Client: My target is a STAS/SEC14 domain-containing protein from Hymenobacteraceae: MLAQEQSTVLQFGQASLRLVYDAKNGWIYGDWIGVHSLNSIQKGMNTLLEWIQQTGASKYLSDNTNIVGGWNTANEWLADVWTPLAVDAGMRYVAHVLAPGIFGQMSMEALEPQINNMVTLQLFDSIEDAQHWLSEQ

My starting design is a 65-residue minibinder: MDELFEGYDLEEEIEEFEKYLKAFAEFLEDEDGENEEDIKELEEQAFEYLRIIIKLFEFKYKLFQ

This is the structural model for those sequences.
């Protein structure tokens, strides 16, 4: 454990991303809040990439329980640009807590087949199950 | 297909769509004008979301089968 716990909030108007480096568990936690656009997703994910590079974390806990709407417009960029960079930086495991609404869930289900050959991705209905699974990887 | 809509509750999804519309309205009220692309994107998402709600309605009542 070379890094201390860190947290920040990126604000995108009424939407935000809270990033926490959980040094005890050795993962980065992202709490996606509100409605996001391609632009806000790119900014948030690029900050996450910087944290992966700085910490060497191989595990990301993606929390969409507070997200509203979907992000289908970002899936091409996430799969073709962001995910390869994150894998090169050392990301291996993603636990994703599903959005409450169909639109957000469909966005993730559309993304999954595009990235599942690069990372080990698991989808969850609860943060507790996601944390447990991620701790075992 | 109908398989995609299994497990989703129409009334709950209408509530989620209402949250989206409220967030969109707040986005429009934010006069930071630099977000024209984001506004167009969110408008397109609103239409796509509405189409999904319509399909859930059709699925629930077995319309056009």
């Amino acid at each position: 454990m070379l890094a201390q716990e860190q947290s920040t909030v990126l604000q995108f108007g009424q939407a935000s991303l809270r990033l926490v480096y959980d040094a005890k568990n050795g993962w980065i936690y992202g709490d996606w809040i509100g409605v996001h656009s391609l632009n806000s997703i790119q900014k948030g994910m690029n900050t996450l990439l910087e944290w992966i590079q700085q910490t060497g974390a191989s595990k990301y806990l993606s929390d969409n329980t507070n997200i509203v709407g979907g992000w289908n417009t970002a899936n091409e960029w996430l799969a073709d640009v962001w995910t390869p960079l994150a894998v090169d930086a050392g990301m291996r495991y993603v636990a994703h807590v599903l959005a409450p609404g169909i639109f957000g869930q469909m966005s993730m289900e559309a993304l999954e087949p595009q990235i599942n050959n690069m990372v080990t991705l698991q989808l969850f209905d609860s943060i507790e199950d996601a944390q447990h699974w991620l701790s075992e990887q | 297909m109908d398989e995609l809509f299994e497990g989703y509750d129409l009334e709950e999804e209408i509530e989620e769509f209402e949250k989206y519309l409220k967030a969109f309205a707040e986005f429009l009220e934010d006069e930071d004008g630099e977000n024209e692309e984001d506004i167009k994107e969110l408008e397109e998402q609103a239409f796509e979301y509405l189409r999904i709600i319509i399909k859930l309605f059709e699925f629930k009542y077995k319309l056009f089968q």

Where does it sit?

Consultant: Its helices cover a greasy patch around target Ile102 and Phe103, along with target loops bearing Val35 and Val68 to Gly70. Every structure and binding effect here comes from computer prediction, not measurement. Residues are the binder's unless I assign them to the target, and the incumbent is the best design so far.

Client: What does Y8I+Y20K do to binding strength?

Consultant: Predicted strength drops sharply, and no reliable pose emerges. Tyr8 lies against target Ile102 and Gln105, and Tyr20 covers target Val35, Val68 and Gly69. Losing both rings probably strips away too much packing.

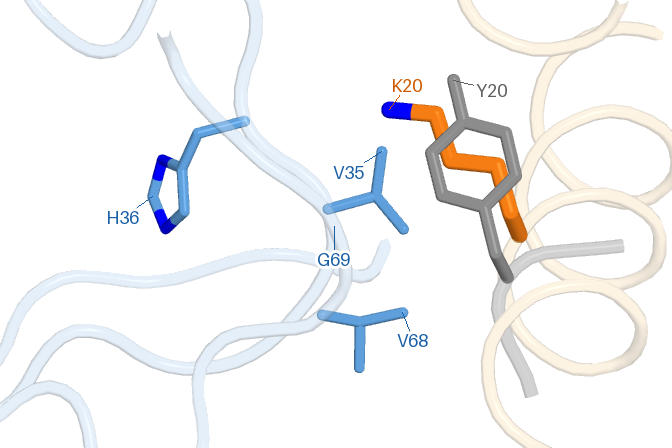
Y20K beside target Val35, His36, Val68 and Gly69, with the old side chain gray, the new orange and target residues blue. In every panel, a dashed line is a polar contact in that particular model; the description keeps to bonds found in a majority of the models.

Client: Does E13G+E16R+E41R gain or lose affinity?

Consultant: It loses heavily in the prediction, leaving no dependable pose. Glu13 and Glu41 hydrogen-bond to the backbone of target Ile102 and Leu38 respectively, and Glu16 touches target Pro100. Neither glycine nor arginine can mimic a carboxylate, though the blame cannot be divided.

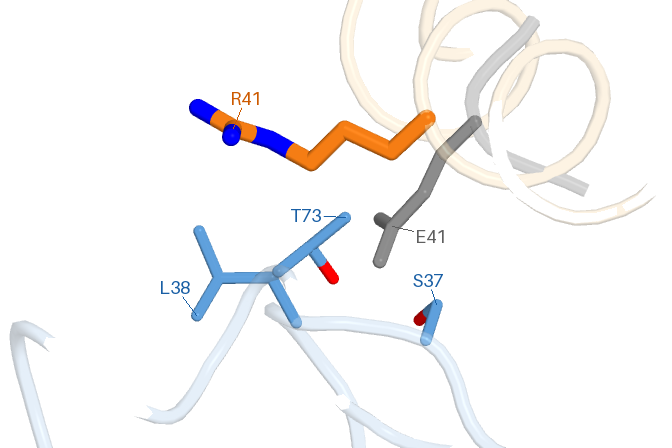
E41R beside target Ser37, Leu38 and Thr73.

Client: Does E16D+E26A+I52V hold the target more firmly?

Consultant: No, less firmly, as modelled. Asp16 leaves target Pro100 and only grazes the surface, Val52 no longer reaches target Met106, and Ala26 still meets target Gln14. Shorter side chains seem to loosen the fit.

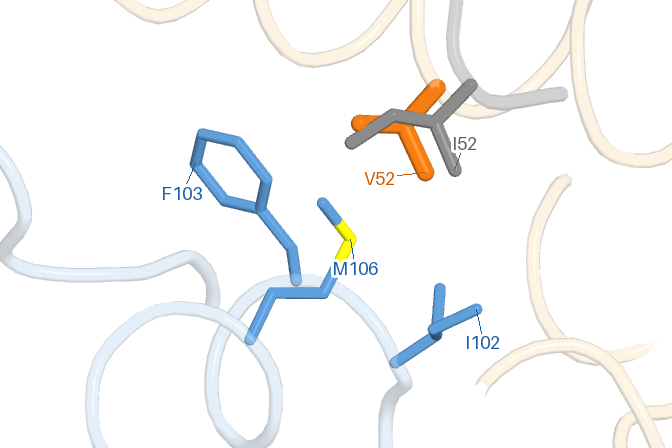
I52V beside target Ile102, Phe103 and Met106.

Client: Would E13V help or hurt?

Consultant: Neither, by prediction. Val13 gives up the hydrogen bond but rests on target Ile102 and Phe103, while Glu16 takes over bonding to that isoleucine's backbone. The handover may explain the tie. The starting design stays the incumbent.

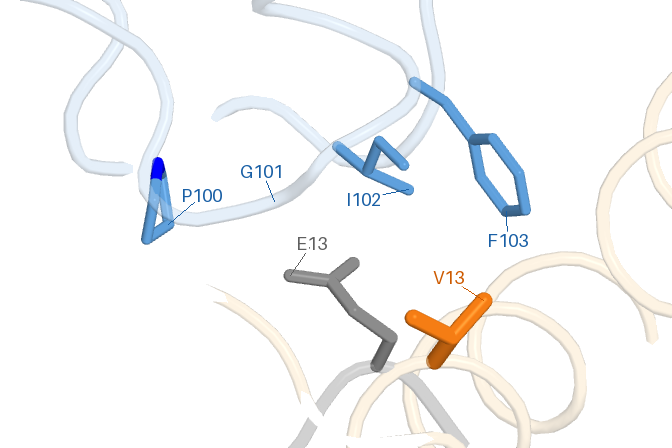
E13V beside target Pro100, Gly101, Ile102 and Phe103.

Client: Should I expect F5K+E26S to bind less well?

Consultant: Yes, weaker binding is expected. Phe5 leans on target Ile102, whereas Lys5 finds no lasting partner. Ser26 keeps touching target Gln14, so the lost hydrophobic contact is the likelier cause.

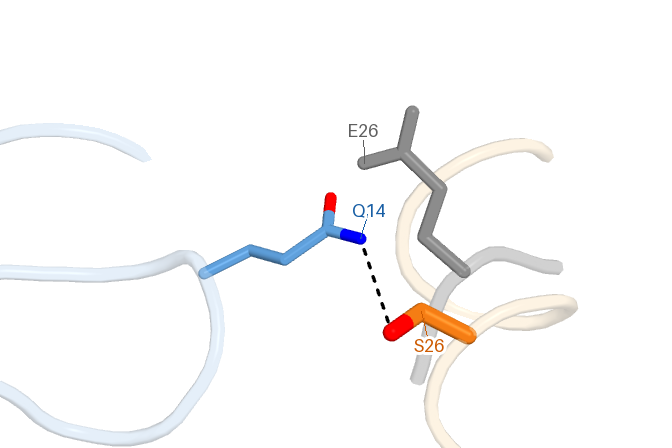
E26S beside target Gln14.

Client: How does K19R+E26H+I52K affect binding strength?

Consultant: Computed strength falls steeply, with no trustworthy pose. Lys19 and Glu26 lie at the margins, but Ile52 nestles against target Ile102, Phe103 and Met106. A charge among those nonpolar groups is my main suspect.

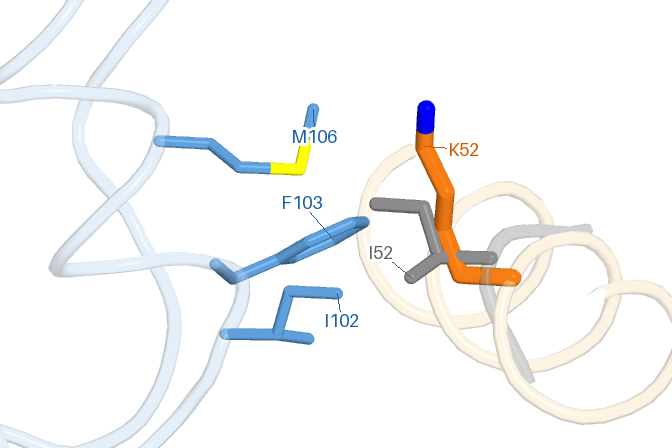
I52K beside target Ile102, Phe103 and Met106.

Client: Is affinity gained or lost with Q45E+I52M?

Consultant: Much is lost, the prediction says, and the pose is uncertain. Both original residues touch target Phe103. A charge near that ring could be costly, as could swapping branched isoleucine for flexible methionine.

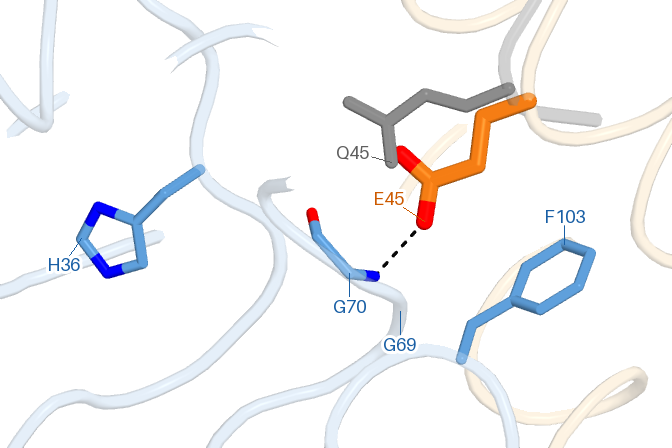
Q45E beside target His36, Gly69, Gly70 and Phe103.

Client: Is the grip firmer with E13K+L42F+E48I?

Consultant: No, the modelled grip is far looser, without a credible pose. The mutant reverses the charge beside target Ile102, adds bulk at target Val35 and removes the Glu48 hydrogen bond to target Asn72. Any of these could matter.

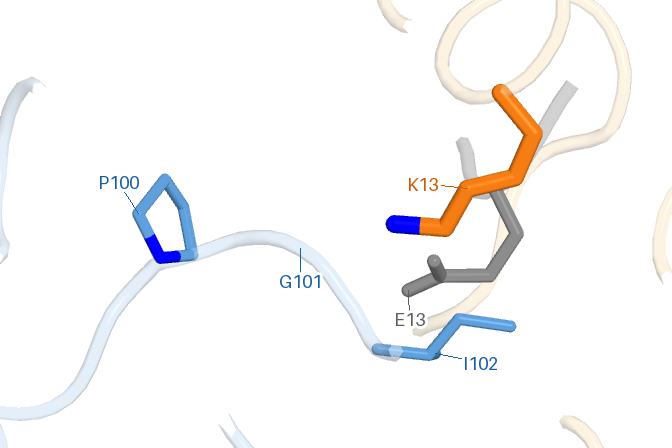
E13K beside target Pro100, Gly101 and Ile102.

Client: Does E48K help or hurt the interaction?

Consultant: It is predicted to hurt. Lys48 still touches target Phe103 but loses the hydrogen bond to target Asn72, suggesting that the acid suits this spot better.

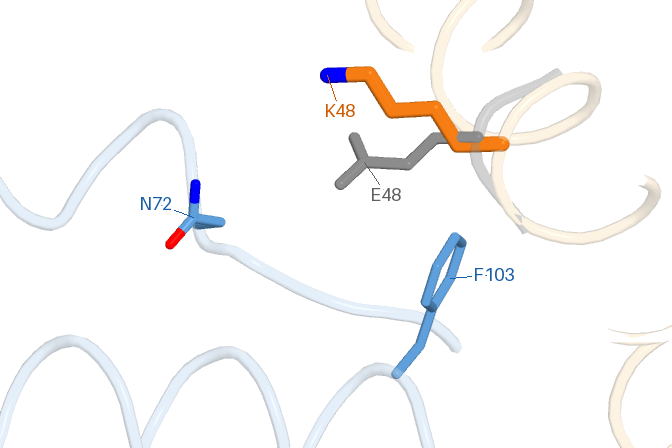
E48K beside target Asn72 and Phe103.

Client: Is D38Y predicted to bind less well?

Consultant: Yes, much weaker binding is predicted, and no convincing pose appears. Asp38 only brushes target Ser37 and Asn39, so its contacts hardly explain this. A large ring may not fit that polar edge.

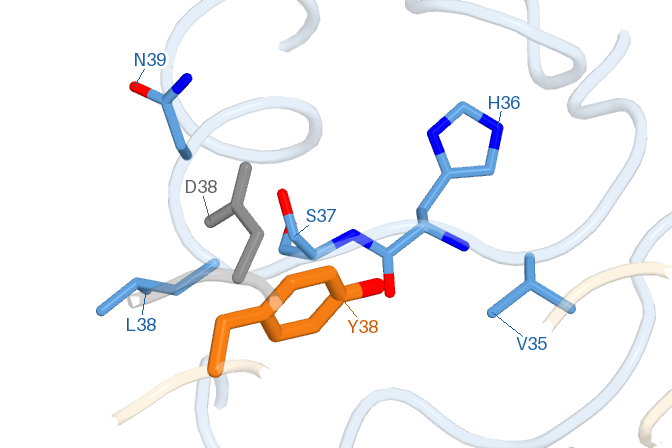
D38Y beside target Val35 through Asn39.

Client: What is the impact of Y8F?

Consultant: Predicted binding strength increases. Without the hydroxyl, Phe8 forfeits a hydrogen bond to target Gln105, yet keeps its packing and adds target Gly101. Met1 and Leu4 also settle onto target Met106 and Ile102 respectively. A plain ring apparently seats this end better. This mutant becomes the incumbent.

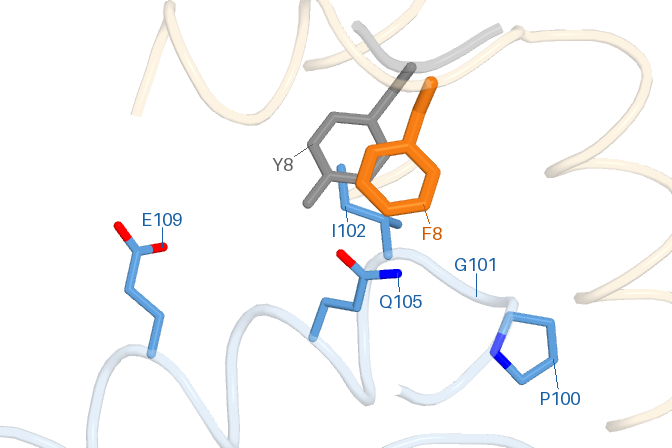
Y8F beside target Pro100, Gly101, Ile102, Gln105 and Glu109.

Client: Does Y20E+D38N gain or lose affinity against it?

Consultant: It loses a great deal of computed affinity, and its placement is unreliable. Glu20 would put charge where a ring covers the target's valines. Asn38 also alters a group that now hydrogen-bonds to target Ser37, so either could be responsible.

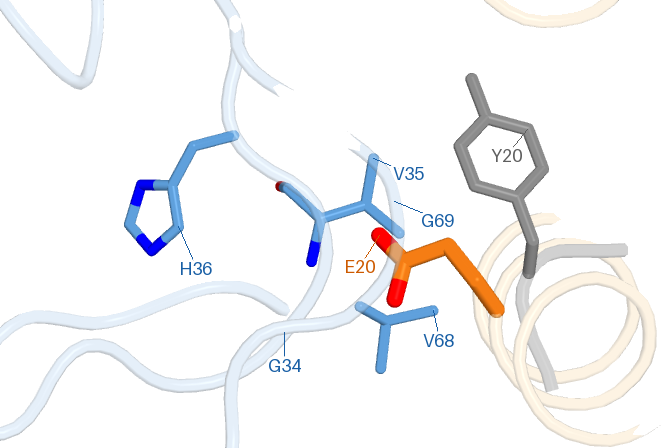
Y20E, laid onto the earlier design's pose, beside target Gly34, Val35, His36, Val68 and Gly69.

Client: Does F5I+F8Y leave the target bound more firmly?

Consultant: No, far less firmly in the model. Tyr8 regains its bond to target Gln105, but Ile5 misses target Ile102, and Met1 and Leu4 lose their contacts. The recovered bond seems poor payment for that packing.

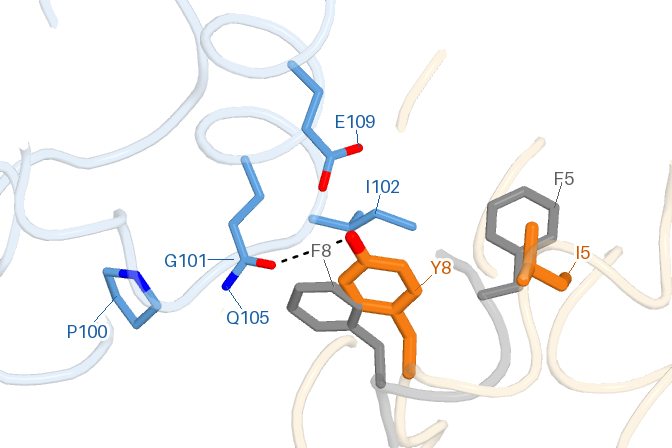
F8Y and F5I, with target Pro100, Gly101, Ile102, Gln105 and Glu109.

Client: Would E3H+E13I+E26A help or hurt?

Consultant: Neither, really, as computed. His3 makes no stable contact, and Ala26 stays by target Gln14. Ile13 lies on target Ile102 and Phe103, while Glu16 bonds to their backbone, echoing the handover with valine. The incumbent stands.

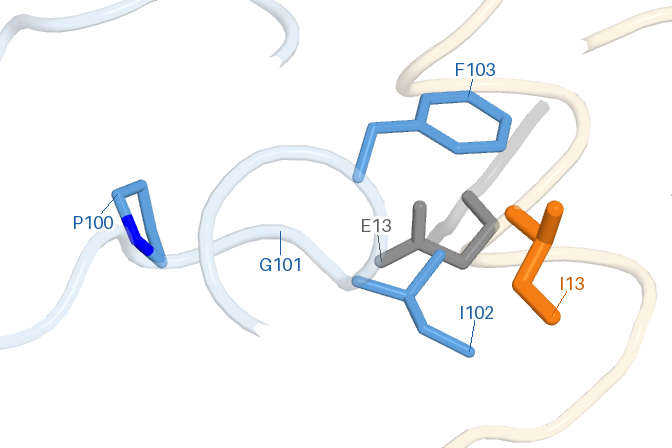
E13I beside target Pro100, Gly101, Ile102 and Phe103.

Client: Is E16D alone expected to bind less well?

Consultant: Yes, far weaker binding is expected. The shorter acid leaves target Pro100 and merely skims target Val68 and Gly101, while Tyr20 slips off target Val68 and Gly69. In this setting, aspartate seems to lack the reach.

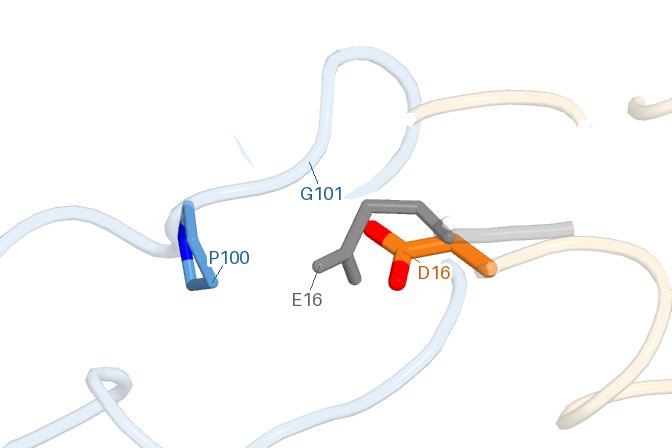
E16D beside target Pro100 and Gly101.

Client: What does E3H+G33Y do to binding strength?

Consultant: It rises in the prediction. Tyr33 reaches target Phe12 and Gly13, where glycine offered nothing, and Phe27 joins in at target Gly13 and Gln14. His3 still has no steady partner, so the new aromatic patch is the likelier cause, though not isolated. Both edits enter the incumbent.

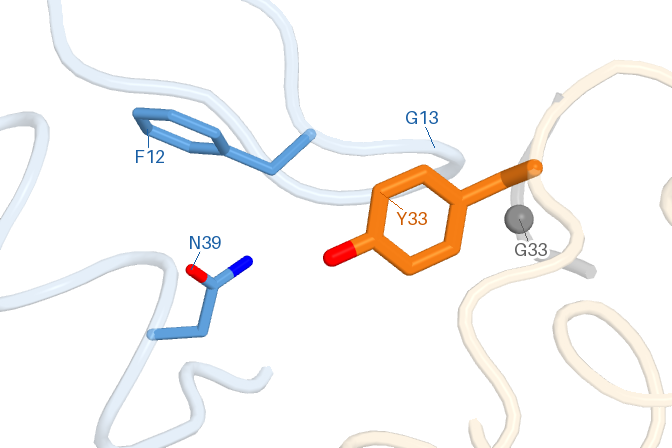
G33Y beside target Phe12, Gly13 and Asn39.

Client: Does G7K+E13I+E16D gain or lose affinity?

Consultant: It gains predicted affinity. Lys7 adds a hydrogen bond to target Gln105, Ile13 sits against target Ile102, and Asp16 bonds to the backbone of target Ile102 and Phe103. Aspartate fared badly alongside Glu13, so perhaps removing that competing acid frees the backbone for it. No edit earns sole credit, and all three carry forward.

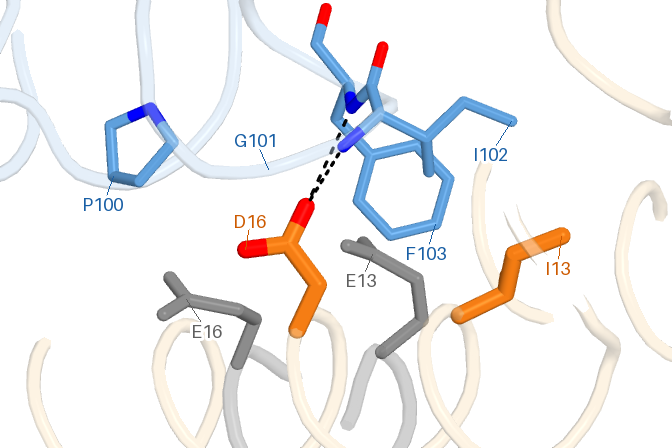
E16D and E13I beside target Pro100, Gly101, Ile102 and Phe103.

Client: Is the target held more firmly with L42F?

Consultant: No, less firmly, by prediction. Phe42 keeps target Val35 and adds target Ser37, but Asp16 loses its bond to the backbone of target Ile102. The extra bulk may nudge the binder out of position.

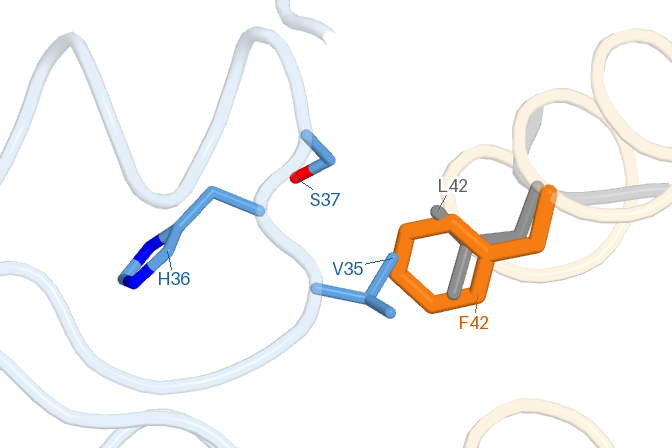
L42F beside target Val35, His36 and Ser37.

Client: Would Y20F help or hurt?

Consultant: It hurts the modelled interaction. Phe20 retains target Val35 but loses target Val68 and Gly69, and Asp16 drops its bond to the backbone of target Phe103. Here the hydroxyl seems to help the ring span both loops.

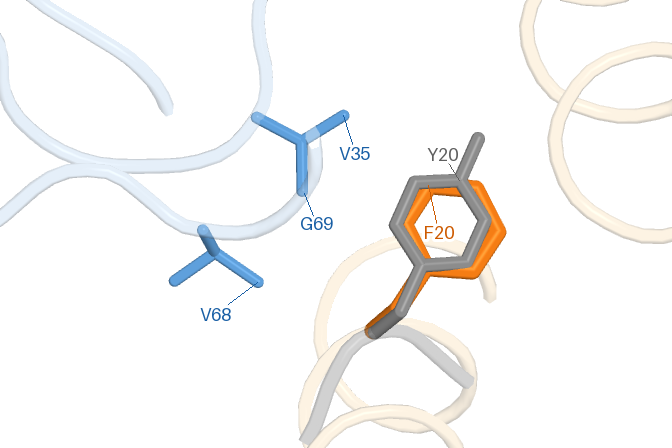
Y20F beside target Val35, Val68 and Gly69.

Client: Which design comes out best overall?

Consultant: The one carrying E3H+G7K+Y8F+E13I+E16D+G33Y. It is predicted to bind far better than the start, with a confident interface in which His3 now hydrogen-bonds to target Glu109. Its sequence is: MDHLFEKFDLEEIIEDFEKYLKAFAEFLEDEDYENEEDIKELEEQAFEYLRIIIKLFEFKYKLFQ

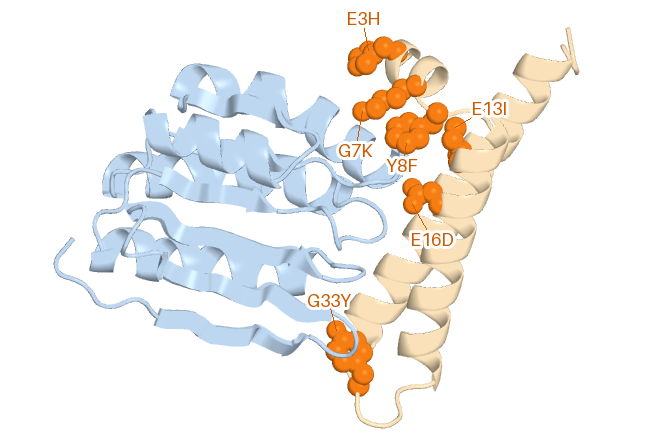
The final complex, target pale blue and binder pale orange, with side chains that differ from the start as orange spheres.

Client: So what does this target want from a binder?

Consultant: The predictions favor hydrophobic cover around target Ile102, supplied by Leu4, Phe5, Phe8 and Ile13, with an acid bonding to the adjacent backbone. Asp16 fills that role in the company of Ile13 and Lys7, but not of Glu13. At target Val35 and the neighboring loop, they favor Tyr20 and Leu42 over phenylalanines. Tyr33 extends the interface to target Phe12, while Asp38, Glu41 and Lys7 supply hydrogen bonds around the edges.

They argue against extra bulk at binder positions 38 and 42 and lysine at 48. Less certainly, since those edits came in groups, they discourage charge at 5, 20, 45 and 52, and replacing Ile52 or Glu41.